Substitutions in an antibody Fv against a Cronobacter DUF1456 family protein

The starting design is an antibody Fv that sits on its target, a DUF1456 family protein from Cronobacter, with both chains engaged across a largely helical surface rich in charged side chains. Each effect reported here rests on a modelled interface, so structures and outcomes are computed, not measured.

Target sequence: MDNAQLTVNLKLIASALKLTRHDLVEIVREGGMEISSTHADKWLRAKGATKIATGNSADYGAHINRTETIKDDEFRALCIGLKPWLDKLSAEK

Starting design: VH: EVQLVQSGAEVKKPGASVKVSCKASGYTFTRYDIHWVRQAPGQGLEWIGGIYPRIGKTFYRRKFQGRVTMTADTSTSTVYMELSSLRSEDTAVYYCARLDLSEEPKSYWGQGTLVTVSS VL: DVQVTQSPSSLSASVGDRVTITCRSSESIDEDDGDIYLSWYLHKPGKAPQLLIYEEFTRASGVPDRFSGSGSGTDFTLTISSLQPEDFATYYCQQEKDYYLTFGQGTKVEIK

Predicted complex (target, then binder):
């Protein structure tokens, strides 16, 4: 499964569980990987969301990429971390 | 309607601590960060730190590390900011704010709390 | 910590003038990383700060089209194409990197 398809699957999981970018940081940490909240936010963005400088800028046409695909190792960390994180979240025992 | 309502003004002496509260309503409290921003007289906006209420994860500007503590009470949807070892330079209006623009591109600010530090 | 510097610190202008305010970051915003978000706020005494521009170039809902964001790398600009009476205020750029926010020192726009 390529990174684009992994990212679709991440978005489906996040939607189903109502996960925020902050939750994704914690889940991936539970799976043994550190990422920034901005990195997690880029996973949740619409595919191909790129900002182009506009208006009166001398840098007309410059790009700032606002999306990121999730990689195999990151997706594995998410899968590993998901159950431990859900167990902690349901601490209403 | 999102609202952030802060506790009232405080007058403190140097060396004391102050604890300002921020009660949130109109949204899922645990889903969004709350940030604290202050403005001293004649100065600009200065970010102090923030908290993610779901797990109590805090992020402090290095300048305030060791003097600031932020907590969240999910049962009352309230965030607290405590600043210790107060100095006259800490005299400012302190705002709580919801500034995460990634899901909703709108900022929400509390009314501000004046903290005066004087002898 | 990321450093953010605005220029100028203040300016005097008349209604109808074109106003430009610059914001320089100690760290680059470019397409390789995209870790950094930049926003612009308007702040009047006694009122909450108002979001004008987010994600460098995107106008917030309800913000007039005379406000625009531009720039790249470390240098970003807020432009007011034709200053209106309600635009006399202090303007802040605000950068976010990972959970951490940094405001510029502010630019006061005063009536000439």

Numbering is sequential along each chain, not by an antibody scheme. Heavy-chain Asp33, Tyr52 and Arg54 gather around target Thr20, His22 and Asp23. Light-chain Glu55, Glu56 and Glu96 form salt bridges with target Arg45, Arg66 and Arg21, respectively. Each trial makes one substitution in the incumbent, the best design so far.

In the event of light-chain F57E, predicted affinity stays about level. Phe57 in CDR-L2 lies against target Lys51 and Ile64. In a shifted pose, glutamate keeps the Lys51 contact and trades Ile64 for a salt bridge to target Arg66, apparently an even exchange. Phe57 stays.

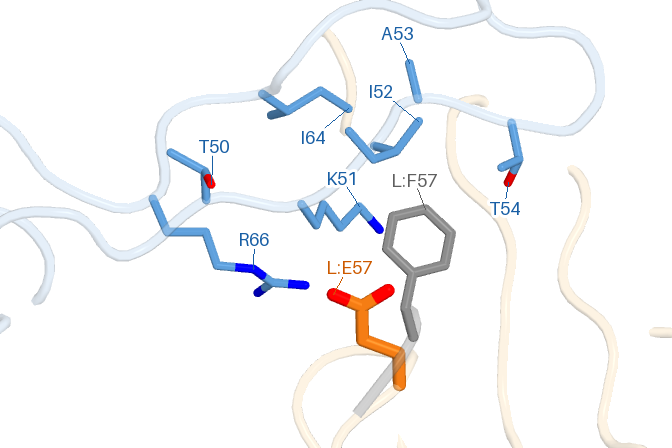
Light-chain F57E, with the old side chain in gray, the new one in orange, and target residues including Lys51, Ile64 and Arg66 in blue. Throughout, dashed lines are the polar contacts of just the one model drawn; some don't hold up in repeat predictions, and the text doesn't count them.

If light-chain E31D were made, binding would be expected to improve. Glu31 in CDR-L1 has no steady partner, whereas aspartate hydrogen-bonds to target Thr38, rests against it and forms a salt bridge with target Lys42. The charge is unchanged, so the shorter side chain probably places it better, though the pose also moves. This variant becomes the incumbent.

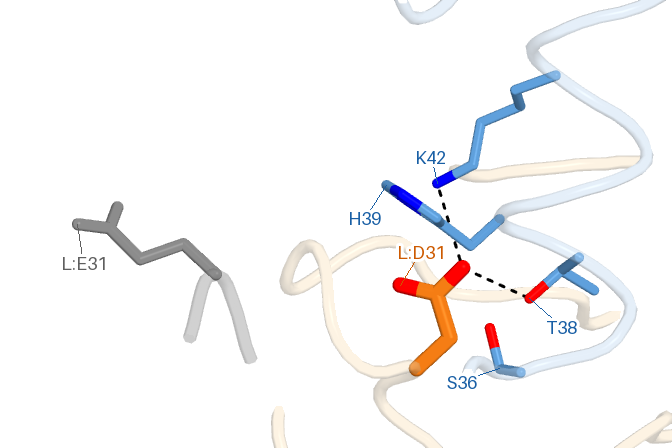
Light-chain E31D near target Thr38 and Lys42, with the old binder overlaid on the new pose.

Were the binder to take on light-chain T58D, the predicted result would be little change in binding. Thr58 leans on target Lys51, while aspartate only grazes Lys51 and Ile52, and its charge finds no salt bridge. Threonine is retained.

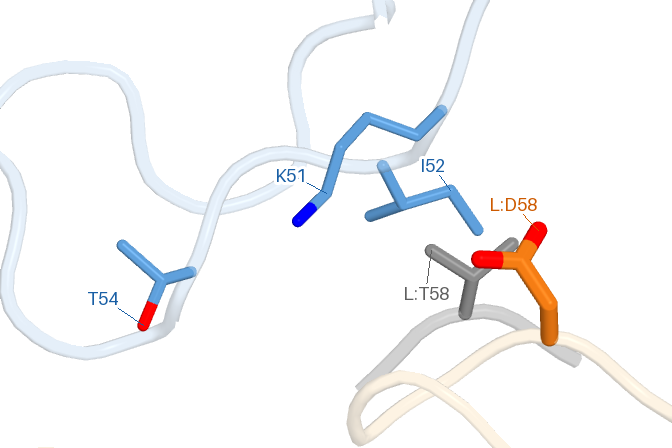
Light-chain T58D beside target Lys51, Ile52 and Thr54.

With light-chain T58Y, computed affinity again stays roughly put. The ring extends the contact from target Lys51 to Ile52 and Ala53, but contacts elsewhere both come and go. The position seems tolerant, and the incumbent stands.

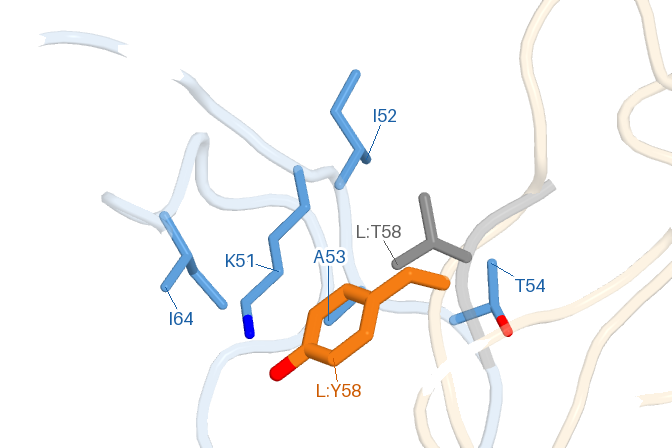
Light-chain T58Y beside target Lys51, Ile52 and Ala53.

If light-chain D35Q were made, modelled binding would be compromised. Asp35 pairs with target Lys42, despite lying near the like-charged target Glu68. Gln35 instead touches target Ser36 and hydrogen-bonds through its backbone to target Thr38. Giving up Lys42 plausibly costs more than these contacts return, and Asp35 remains.

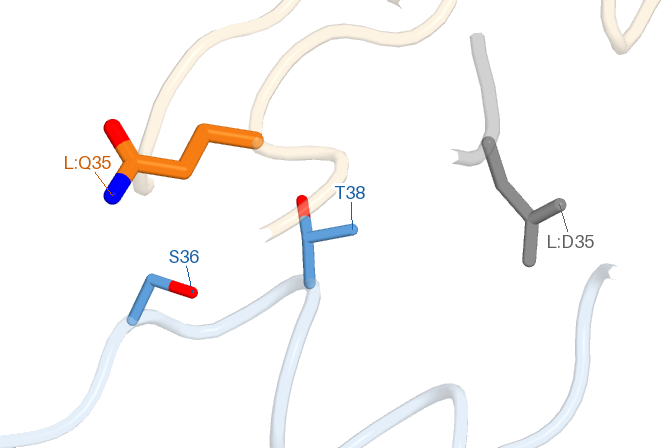
Light-chain D35Q near target Ser36 and Thr38, with the old binder overlaid on the new pose.

Were the binder to take on light-chain E55K, the result would be a large predicted loss of binding. Glu55 forms salt bridges with target Arg45 and Arg66 and a backbone hydrogen bond to target Lys51. Lysine loses these and brings a positive charge close to Arg45, likely turning attraction into repulsion. It is discarded.

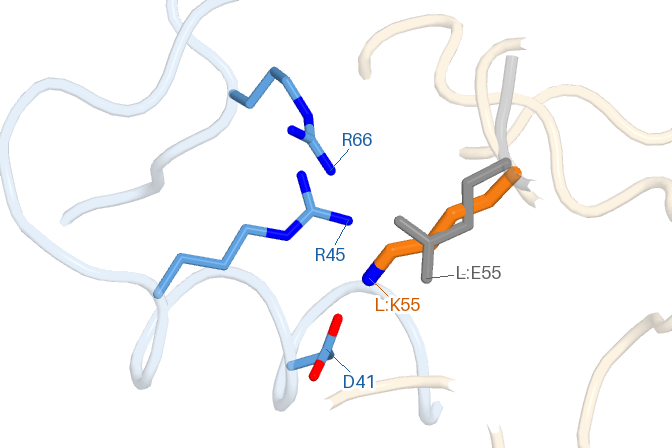
Light-chain E55K near target Asp41, Arg45 and Arg66, with the old binder overlaid on the new pose.

In the event of heavy-chain R54S, affinity is expected to decrease. Arg54 in CDR-H2 makes a salt bridge with target Asp23 and lies against target Trp85. Serine holds no steady contact, presumably lacking both reach and charge, so arginine stays.

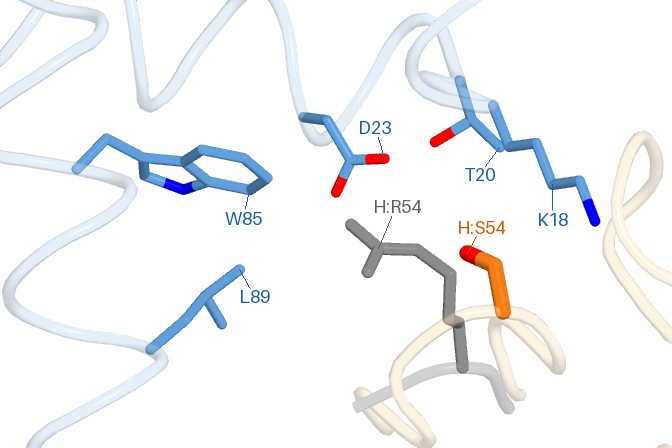
Heavy-chain R54S with target residues including Asp23 and Trp85.

If heavy-chain D33A were made, predicted binding would be severely compromised. Asp33 in CDR-H1 touches and hydrogen-bonds to target His22. The alanine variant cannot be placed reliably on the target, so its contacts cannot tell us which loss matters. The incumbent stands.

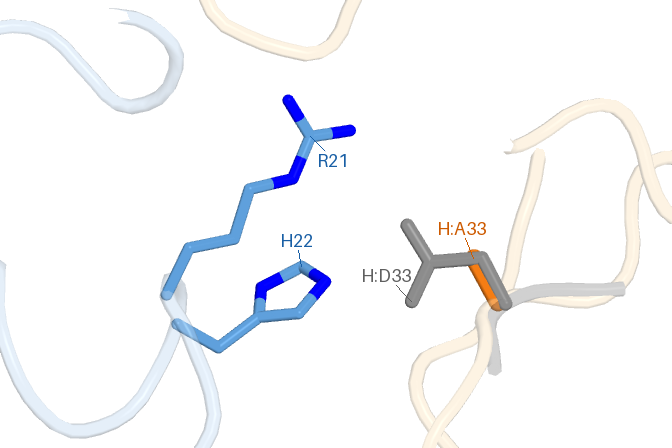
Heavy-chain D33A near target Arg21 and His22, with the variant overlaid on the earlier design's pose.

Were the binder to take on light-chain D33T, a loss of binding would be expected. This aspartate, in CDR-L1, hydrogen-bonds to target His39 and pairs with target Lys42. Threonine has no lasting contact and the pose shifts, suggesting that the carboxylate helps anchor the loop. Aspartate is kept.

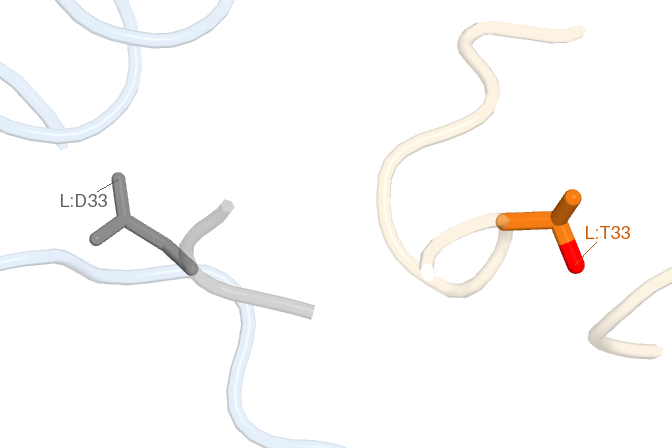
Light-chain D33T, with the old binder overlaid on the new pose and no target residue close enough to draw.

In the event of light-chain E96Y, predicted affinity falls sharply. Glu96 in CDR-L3 forms a salt bridge with target Arg21, while the tyrosine variant yields no dependable pose. Either lost charge or added bulk could be responsible. Glu96 stays.

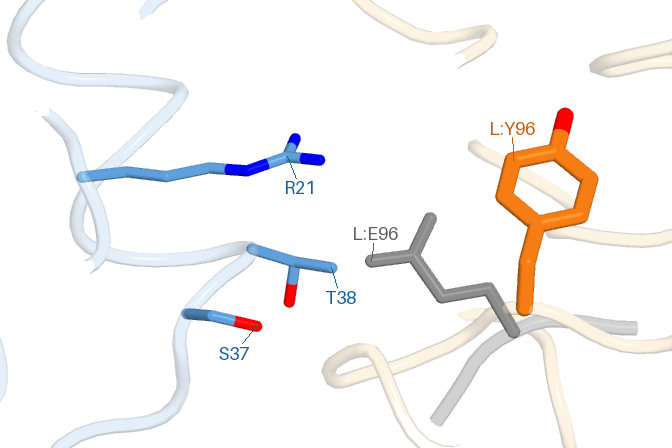
Light-chain E96Y with target Arg21, Ser37 and Thr38.

If heavy-chain Y52H were made, computed binding would suffer greatly. Tyr52 fits against target Thr20, His22 and Asp23, hydrogen-bonding to Thr20 and Asp23. Histidine merely brushes His22 and is probably too short to stand in for the phenol. The substitution is dropped.

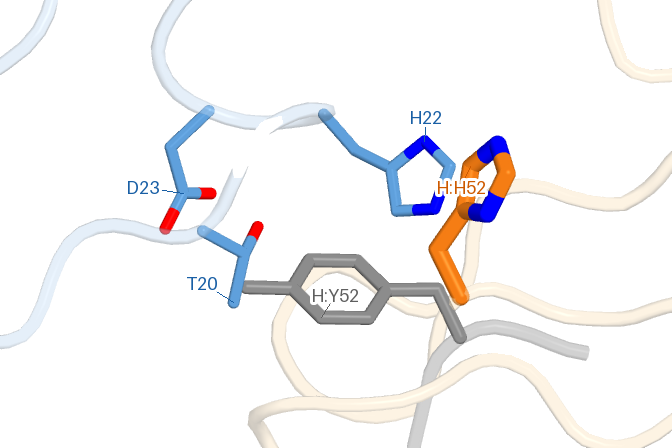
Heavy-chain Y52H with target Thr20, His22 and Asp23.

Were the binder to take on heavy-chain R31L, the result would be a predicted improvement in binding. Arg31 touches only target Thr20, with no salt bridge. Leucine keeps that contact and adds target Lys18, whose aliphatic stem and positive tip may suit a nonpolar neighbour better than another cation. This is the new incumbent.

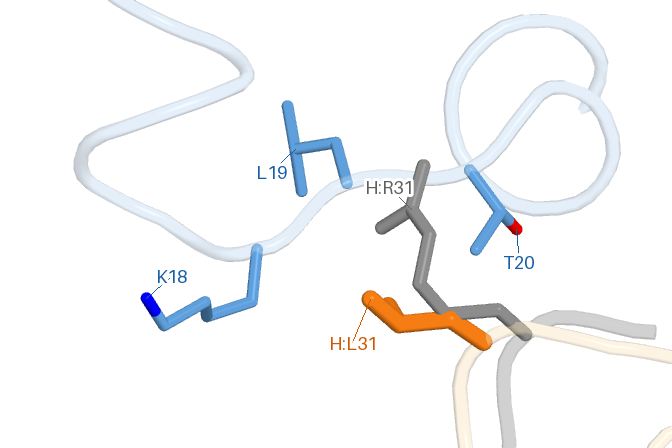
Heavy-chain R31L beside target Lys18, Leu19 and Thr20.

In the event of light-chain D35W, affinity is expected to hold about steady. The salt bridge to target Lys42 goes, but in a shifted pose tryptophan lies across target Thr38, Lys42 and Arg66. That broad packing may compensate in a way glutamine cannot. Asp35 is retained.

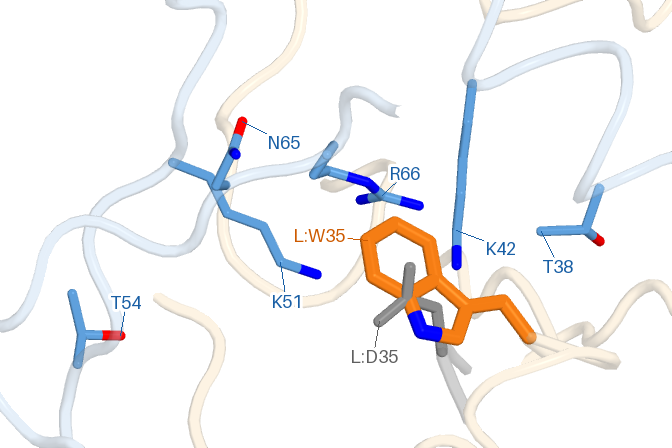
Light-chain D35W with target residues including Thr38, Lys42 and Arg66.

If light-chain E56S were made, predicted binding would be essentially untouched. Although Glu56 pairs with target Arg66 in the starting design, it has no steady contact in the incumbent, and neither does serine. The incumbent is unchanged.

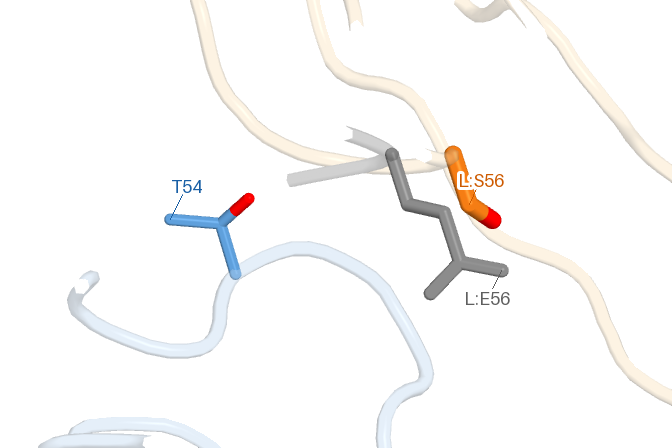
Light-chain E56S near target Thr54.

Were the binder to take on light-chain D33S, modelled binding would weaken. Like threonine, serine gives up the bonds to target His39 and Lys42, and the pose moves. Light-chain Asp31 also loses its salt bridge to Lys42. A hydroxyl seems a poor replacement for this charge, and aspartate stays.

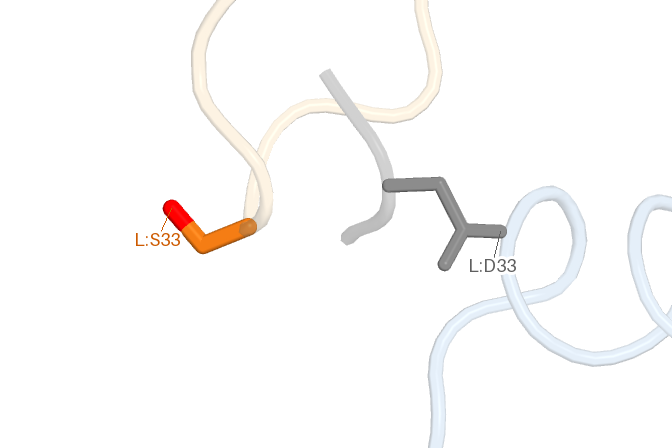
Light-chain D33S, with the old binder overlaid on the new pose and no target residue within drawing range.

In the event of heavy-chain D33L, affinity is predicted to increase. Leucine gives up the hydrogen bond to target His22 but still rests against it. Taken with the alanine trial, this suggests that filling the space beside His22 matters more than polarity. Elsewhere, heavy-chain Ile55 regains contact with target Glu26, and light-chain Glu96 loses its salt bridge to target Arg21, so that bridge appears dispensable. Leucine is carried forward.

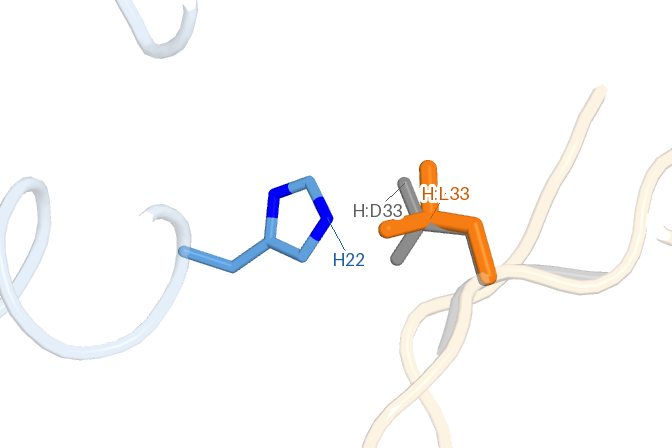
Heavy-chain D33L beside target His22, with the old binder overlaid on the new pose.

If light-chain Y99N were made, binding would be expected to stay much the same. Tyr99 touches target His22 and Ser37 and hydrogen-bonds to His22, while asparagine only hydrogen-bonds to Ser37. The contacts do not make clear why losing the ring costs so little. Tyr99 remains.

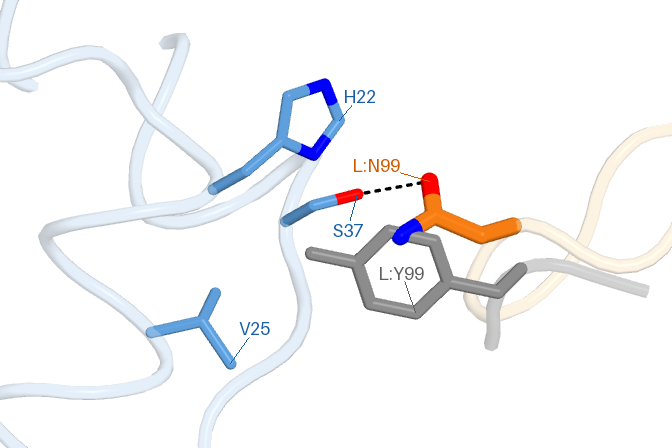
Light-chain Y99N with target His22, Val25 and Ser37.

The best design overall carries light-chain E31D with heavy-chain R31L and D33L. Its interface is modelled with confidence, and it is predicted to bind far better than the starting design.

Final design: VH: EVQLVQSGAEVKKPGASVKVSCKASGYTFTLYLIHWVRQAPGQGLEWIGGIYPRIGKTFYRRKFQGRVTMTADTSTSTVYMELSSLRSEDTAVYYCARLDLSEEPKSYWGQGTLVTVSS VL: DVQVTQSPSSLSASVGDRVTITCRSSESIDDDDGDIYLSWYLHKPGKAPQLLIYEEFTRASGVPDRFSGSGSGTDFTLTISSLQPEDFATYYCQQEKDYYLTFGQGTKVEIK

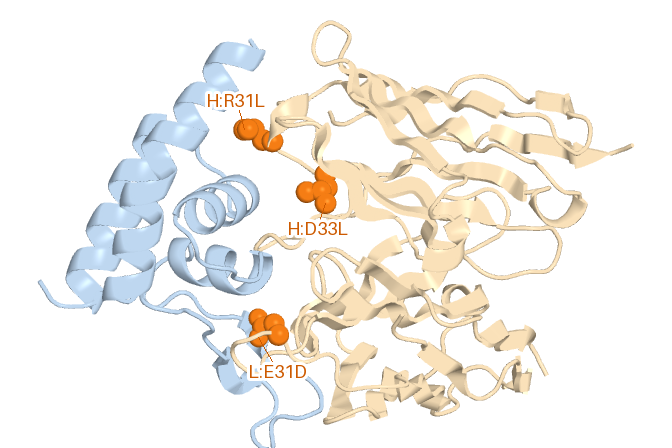
The final complex, with the target in pale blue, the binder in pale orange and the side chains that differ from the start as orange spheres.

The predictions favor a binder that serves two patches. Around target Thr20, His22 and Asp23, they favor leucines at heavy-chain positions 31 and 33 for packing, heavy-chain Tyr52 for hydrogen bonds and heavy-chain Arg54 for a salt bridge. Facing target Lys42, Arg45, Lys51 and Arg66, they favor acidic side chains: aspartates at light-chain positions 31, 33 and 35, and glutamate at 55. Tryptophan does about as well at light-chain position 35, and light-chain positions 56, 57, 58 and 99 tolerate the substitutions tried without clear benefit.

They argue against shrinking the heavy-chain side chains at 33, 52 and 54. In the light chain, the things to avoid are a positive charge at 55, small neutral residues at 33, glutamine at 35 and tyrosine at 96.